The target is the UPF0342 protein GCM10011391_23900 from Bacilli.

Target sequence: MANLYDIAYSLEKAIRESNEYGALKTAHEAIEKDESAKQLFDSFRELQMSLQQKQMQGEQLSEDEANQANQQFQLVQQHPTISKLLVAEQHMSTVLSDVNKIIAQPLEELYTAADDNSVN

Starting antibody Fv, numbered sequentially along each chain: VH: QVQLVQSGAEVKKPGSSVKVSCKASGGTFSDLNISWVRQAPGQGLEWMGGIIVIDGTTNYAQKFQGRVTITADESTSTAYMELSSLRSEDTAVYYCARLFYLPQVKGFFAVWGQGTMVTVSS VL: QSVLTQPPSVSGAPGQRVTISCTGGNSYLGFRGPIHWYQQLPGAAPKLLIYGGSVRLSGVPDRFSGSQSGTSASLAITGLQADDEADYYCQSGDGSGRTQFFGGGTQLTVL

Predicted structure:
Amino acid sequence: MANLYDIAYSLEKAIRESNEYGALKTAHEAIEKDESAKQLFDSFRELQMSLQQKQMQGEQLSEDEANQANQQFQLVQQHPTISKLLVAEQHMSTVLSDVNKIIAQPLEELYTAADDNSVN
Amino acid sequence: QVQLVQSGAEVKKPGSSVKVSCKASGGTFSDLNISWVRQAPGQGLEWMGGIIVIDGTTNYAQKFQGRVTITADESTSTAYMELSSLRSEDTAVYYCARLFYLPQVKGFFAVWGQGTMVTVSS
Amino acid sequence: QSVLTQPPSVSGAPGQRVTISCTGGNSYLGFRGPIHWYQQLPGAAPKLLIYGGSVRLSGVPDRFSGSQSGTSASLAITGLQADDEADYYCQSGDGSGRTQFFGGGTQLTVL
């Protein structure tokens, strides 16, 4: 019976060798070569992480935060180098989500069966 | 700013196919992620599928799998949605929309076409 | 299958506050993406109001606001006006980036 962690490290290797990871790495390298793109993307990413944290906590955005987010969103959505990175991140996110669903299937089945057996 | 302009209204018979176009301007077409969303009269919005233009990757809602084909032509900056084996319940307004994907907030539709009415009747 | 549940209708008088809820199902994994909100005026294409649960787009009046906690999201409209009478949709995805889902829509009536 294969060791669970040995199999997990084989999955890590497969991800590193994937086309999706290669495209993501290439897109990041392109950002790093363009100082203005890097500054915009880093600032945008920091703001989006902060807004996501507020959303998870149920907090409201200030008017200044909303204006800043909209300003950066307008710039990012038209930036060709950043757009290519966002596409690569989407593909990688799809791969990780698919792998995660496969890994979680035994527990999903167990908890779904428990719900079906409830008196509710 | 990216703008999406769709082809005009169509009247079709059951069993036929329809192909709706969505022309993009004001940006770089290959950077776009275009989806198709339909709305039957008096009903809600229904996502049909989409295409990532740069590599041609398509995704379709399970309900339309096998009947819908989404394509893109980079030379004309135009995306297409073709729906086959039409039925009367396919009567709807069909929208194209640009999906903007961010890792933290996932995908949302910031830009919409004006809609194309497709009527399927005998 | 991600089911986004919205009330079919809500109503309010001019000047009042209304809220529209959007609740997504949750798997054992516990993660659902942020909820995005759209307004659809009669005869028009949908218009994005709020993305990421709470980020209001430029040009959207500040009396529109969004909040989200976990799989529950809410769109609030204060100072209700006749022009707010429209259908409102929430939207999210299945977490993979592959598919998108809209809620069933909420018809707002201003009495």

All structures and binding outcomes described here are computed predictions rather than measurements.

The first candidate carries heavy-chain Q104Y in CDR-H3, and its predicted effect on binding is neutral. The glutamine lies against target Q48 and Q52, and the larger tyrosine extends this contact to M49. The added surface brings no clear benefit here, and the starting design remains the template.

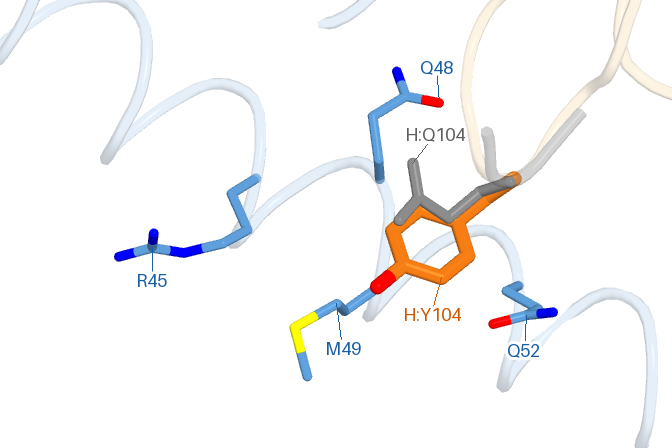
Heavy-chain Q104Y near target R45, Q48, M49 and Q52, with the old side chain gray, the new one orange and the target's residues blue. Each close-up shows one of several predicted models, with close polar atoms joined by dashes; only those that persist from model to model count as bonds in the text.

With light-chain S54F in CDR-L2, affinity will probably stay put. The serine only grazes target L61, whereas phenylalanine rests against L51, K54, Q55 and L61. Light-chain S58 also settles against target N70, but the salt bridge from light-chain D94 to target K101 disappears, possibly offsetting these gains. The template is unchanged.

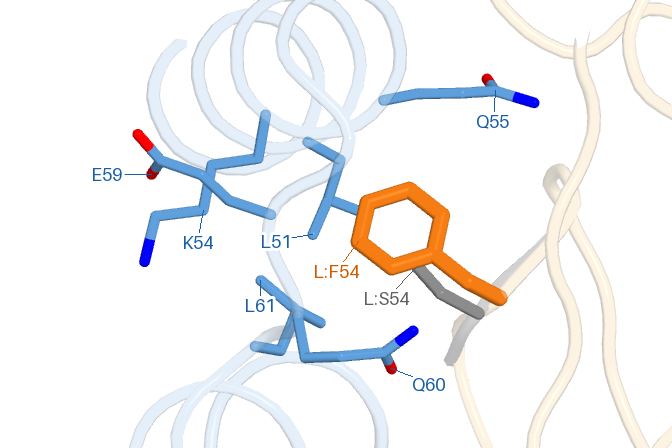
Light-chain S54F beside target L51, K54, Q55, E59, Q60 and L61.

In the heavy-chain Y101F variant, modelled binding is about as strong as in the template. Removing the hydroxyl from this CDR-H3 residue costs a hydrogen bond to target S93, but the ring stays against Q90 and also contacts S93. The hydroxyl therefore seems dispensable, although the template retains it.

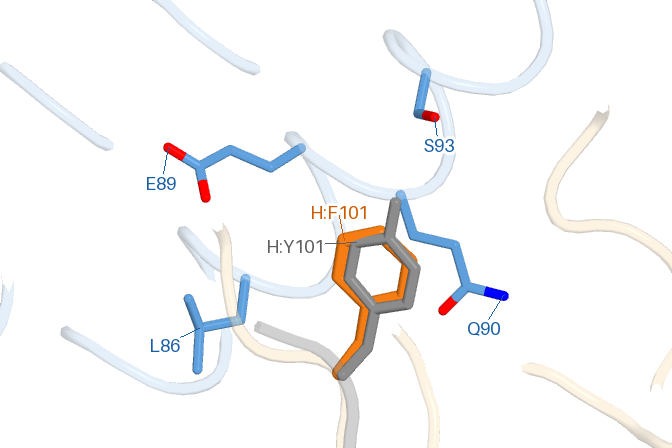
Heavy-chain Y101F with target L86, E89, Q90 and S93.

Heavy-chain F108W, also in CDR-H3, is predicted to be neutral. Either ring meets target F73, so the larger indole finds no new partner. Elsewhere, heavy-chain I54 gains contact with target V87, and light-chain D94 trades its salt bridge with target K101 for contact with N120. The hydrogen bond from heavy-chain N33 to target Q90 is lost as well. The substitution is not kept.

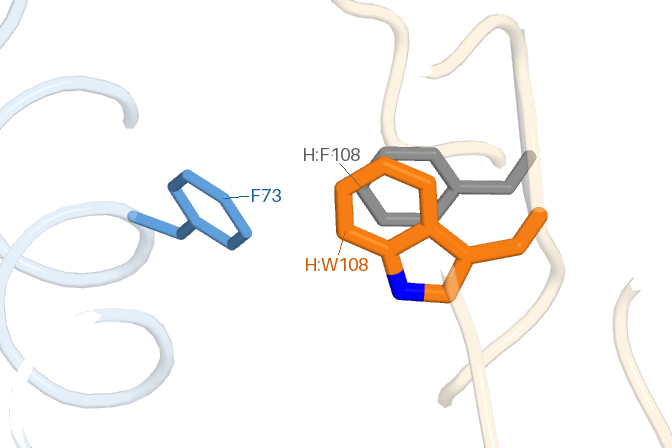
Heavy-chain F108W next to target F73.

With heavy-chain N33I in CDR-H1, affinity is expected to fall sharply. The asparagine forms a hydrogen bond with target Q90, which an isoleucine side chain cannot do, and the variant yields no reliable model of the complex. Since the preceding candidate lost that bond without penalty, the difficulty may lie in placing a branched, nonpolar group at a polar site. The template stands.

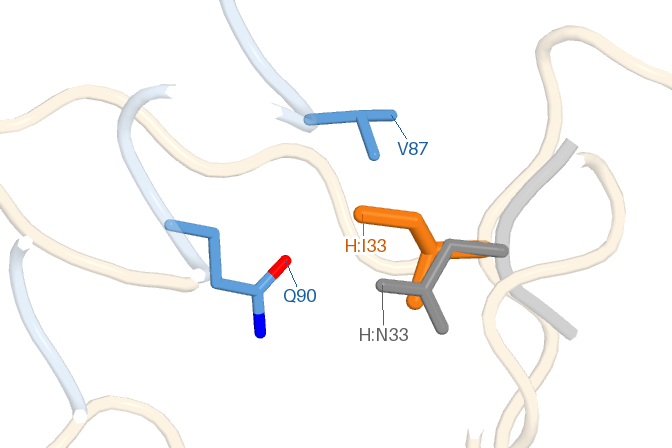
Heavy-chain N33I near target V87 and Q90.

The light-chain S58G variant is computed to bind about as well as the template. This CDR-L2 serine only brushes target N70 and Q74, while glycine makes a backbone hydrogen bond to N70. Light-chain Y51 gains a hydrogen bond to target Q48, and the bridge between light-chain D94 and target K101 again breaks. The serine side chain appears to contribute little, and the template stays as it is.

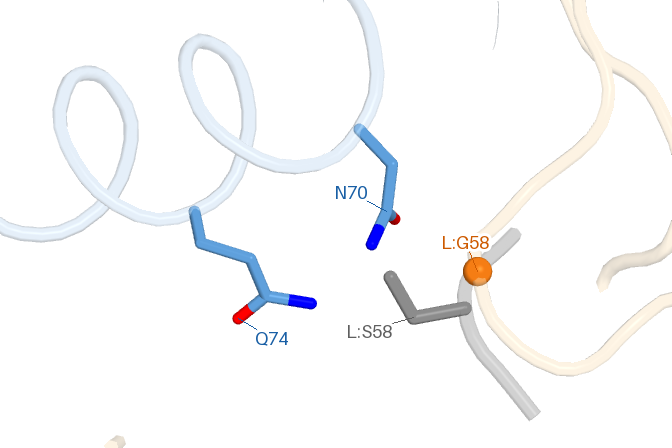
Light-chain S58G alongside target N70 and Q74.

For heavy-chain L102N in CDR-H3, the prediction is favorable. Leucine contacts target F44 and L86; asparagine gives up L86, keeps F44 and forms a hydrogen bond with Q48. A small amide plausibly suits this boundary between hydrophobic and polar surface. In addition, heavy-chain F100 reaches target F44, heavy-chain Q104 reaches target M49, and light-chain Y28 gains a backbone hydrogen bond to target E108, so the benefit may be distributed. This candidate becomes the template.

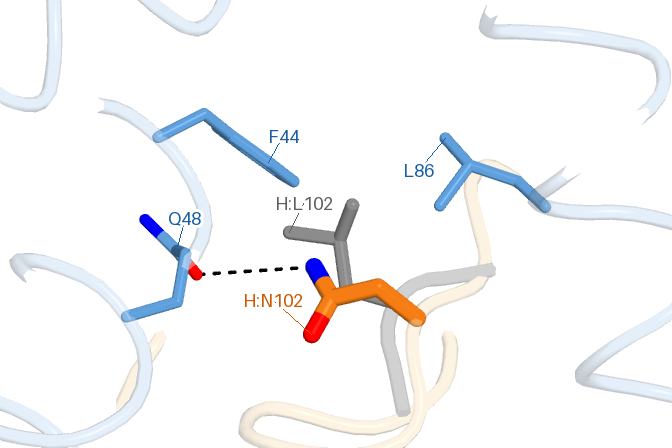
Heavy-chain L102N among target F44, Q48 and L86.

When heavy-chain N102H is combined with light-chain Y28I in CDR-L1 and S96L in CDR-L3, affinity will probably drop steeply. In the template, heavy-chain N102 engages target F44 and Q48, light-chain Y28 lies along target L107, E108 and Y111, and light-chain S96 makes backbone hydrogen bonds with target T94. The variant has no dependable bound structure. A bulkier histidine, a lost aromatic ring or crowding by leucine could each be responsible, and none is carried forward.

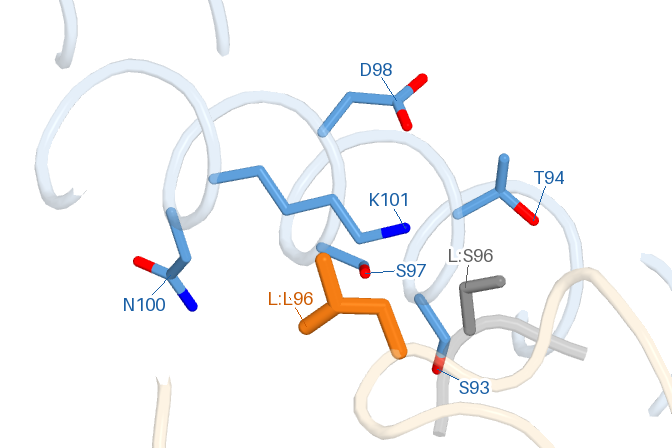
Light-chain S96L, with the variant laid onto the earlier design's pose, near target S93, T94, S97, D98, N100 and K101.

In the heavy-chain Q104E variant, predicted binding roughly matches that of the template. Glutamate keeps the contacts with target Q48, M49 and Q52 and adds a salt bridge to R45. Heavy-chain R98 gains contact with target Q77, while light-chain R32 loses its backbone hydrogen bond to target Q55. The new charge pair may barely repay the cost of shedding water, and the substitution is set aside.

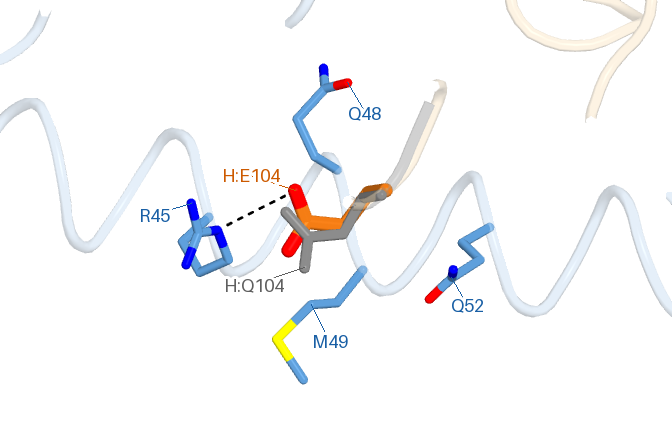
Heavy-chain Q104E facing target R45, Q48, M49 and Q52.

Heavy-chain Q104Y is next evaluated on the template containing heavy-chain N102, and the computed effect is favorable. Tyrosine preserves the contacts with target Q48, M49 and Q52, extends to R45 and gains a backbone hydrogen bond to Q52. Heavy-chain N102 also fits more closely against target Q48. Because the same substitution was neutral with leucine at heavy-chain position 102, the asparagine probably lets the loop seat the ring better along this helix. The candidate becomes the template.

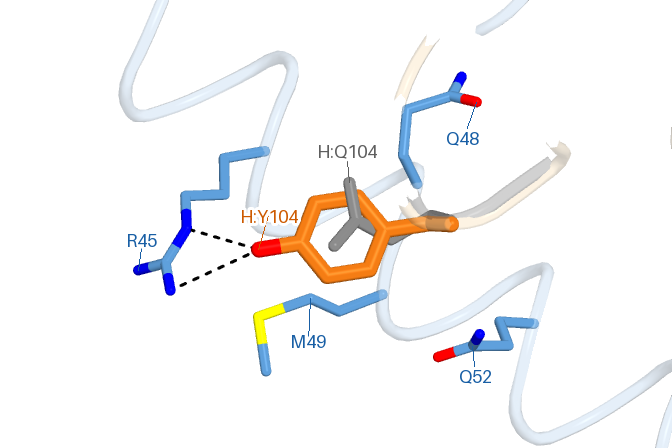
Heavy-chain Q104Y in the N102 background, with target R45, Q48, M49 and Q52.

With heavy-chain I52S in CDR-H2, affinity is expected to decrease. Isoleucine rests against target V87, and serine exchanges this contact for a hydrogen bond to H91. Heavy-chain T57 loses its contact with target H91, although light-chain R98 gains one with target T94. The new bond apparently cannot replace the hydrophobic packing, and the template keeps isoleucine.

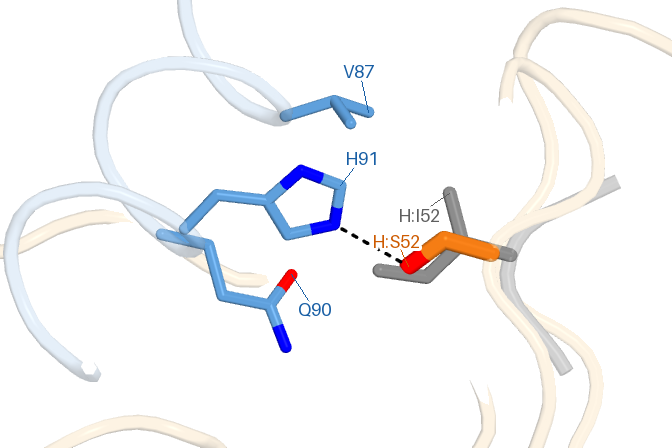
Heavy-chain I52S close to target V87, Q90 and H91.

The heavy-chain A110D variant has about the same modelled affinity as the template. Both residues at this CDR-H3 position touch target F73, and heavy-chain R98 loses its hydrogen bond to the backbone of target Q77. The carboxylate is tolerated but finds no charged partner on the target, and it is not retained.

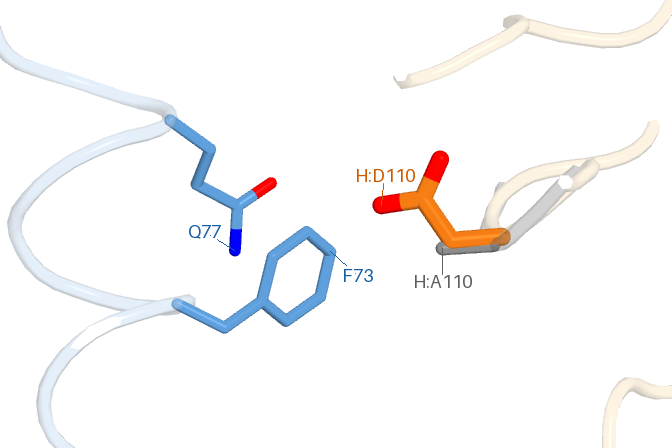
Heavy-chain A110D beside target F73 and Q77.

Light-chain G52L and V55I in CDR-L2 are evaluated together with light-chain R98L in CDR-L3, and the prediction is strongly unfavorable. Light-chain position 52 goes from skimming target Q55 to contacting L51, while position 55 leaves target L51, keeps L61 and reaches A66 and A69. Leucine at light-chain position 98 forfeits the salt bridge to target D98 and only grazes Q90 and T94.

Heavy-chain I52 and light-chain Y51 gain contacts, but heavy-chain I54 loses target K84 and V87, and heavy-chain F100 loses target F44. Added bulk may shift the antibody, or the missing charge may loosen it; this candidate cannot separate the two. The template is unchanged.

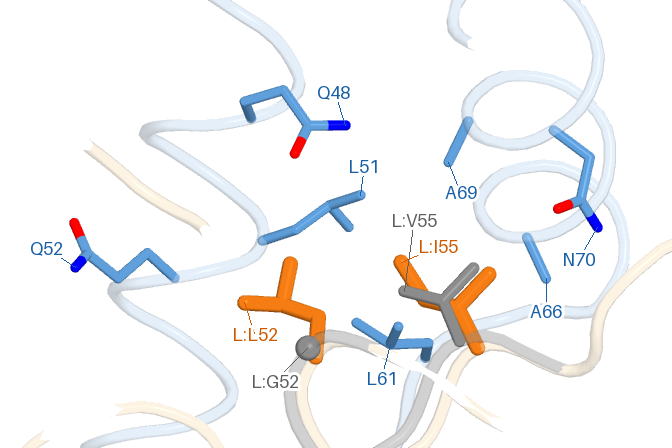
Light-chain V55I and G52L with target Q48, L51, Q52, L61, A66, A69 and N70.

With heavy-chain D31N and N33Q in CDR-H1, together with heavy-chain P103V in CDR-H3, affinity will probably increase. Each position keeps its target partners: P80 and S83 for position 31, the hydrogen bond to Q90 for position 33, and E89 for position 103. Glutamine thus preserves the amide chemistry that isoleucine removed. Heavy-chain I54 gains contact with target S83, and light-chain R98 with target T94. Meanwhile, heavy-chain R98 loses its bond to target Q77, and light-chain L29 and S96 lose packing against target A104 and T94, respectively. These contacts do not clearly explain the gain, and the substitutions are carried forward as a group, without individual credit.

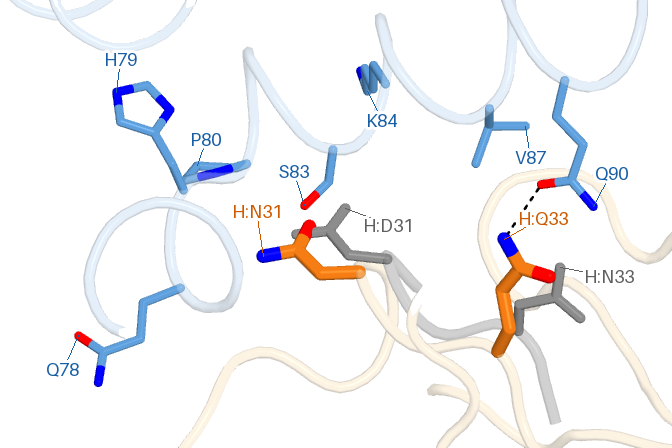
Heavy-chain D31N and N33Q near target Q78, H79, P80, S83, K84, V87 and Q90.

This last candidate is the best overall and is predicted to bind far better than the starting design, with a confidently modelled interface. It carries heavy-chain D31N, N33Q, L102N, P103V and Q104Y, with the light chain unaltered.

Final sequence: VH: QVQLVQSGAEVKKPGSSVKVSCKASGGTFSNLQISWVRQAPGQGLEWMGGIIVIDGTTNYAQKFQGRVTITADESTSTAYMELSSLRSEDTAVYYCARLFYNVYVKGFFAVWGQGTMVTVSS VL: QSVLTQPPSVSGAPGQRVTISCTGGNSYLGFRGPIHWYQQLPGAAPKLLIYGGSVRLSGVPDRFSGSQSGTSASLAITGLQADDEADYYCQSGDGSGRTQFFGGGTQLTVL

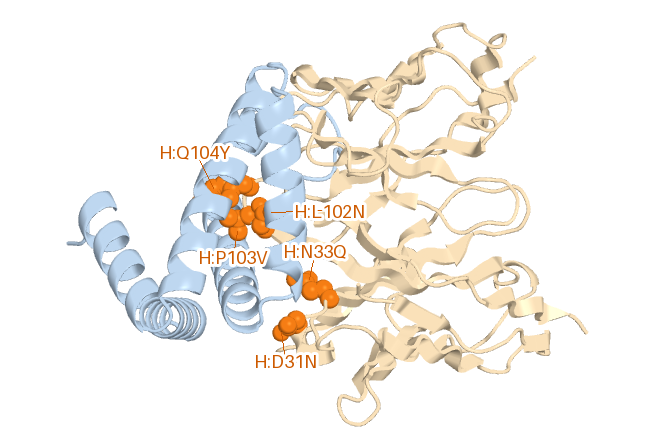
The final complex, with the target pale blue, the antibody pale orange and the side chains that differ from the start as orange spheres.

The predictions favor an interface centered on CDR-H3. Heavy-chain F100 covers target F44, F73, V76, Q77 and L86, and heavy-chain F108 adds a further aromatic contact with target F73. A small amide at heavy-chain position 102 suits target Q48, and in its presence tyrosine at position 104 suits target R45, Q48, M49 and Q52. Nearby, the models favor an amide at heavy-chain position 33 for target Q90 and a hydrophobic residue at heavy-chain position 52 for target V87. Light-chain V55 against target L51, L61 and A66, and light-chain R98 paired with target D98, are worth retaining, although neither was varied alone.

The predictions argue against isoleucine at heavy-chain position 33, serine at heavy-chain position 52, and both combinations that introduced several aliphatic residues into the light-chain loops. A larger ring or an extra salt bridge does not by itself promise better predicted binding, and the value of a side chain can depend on its neighbors in the loop.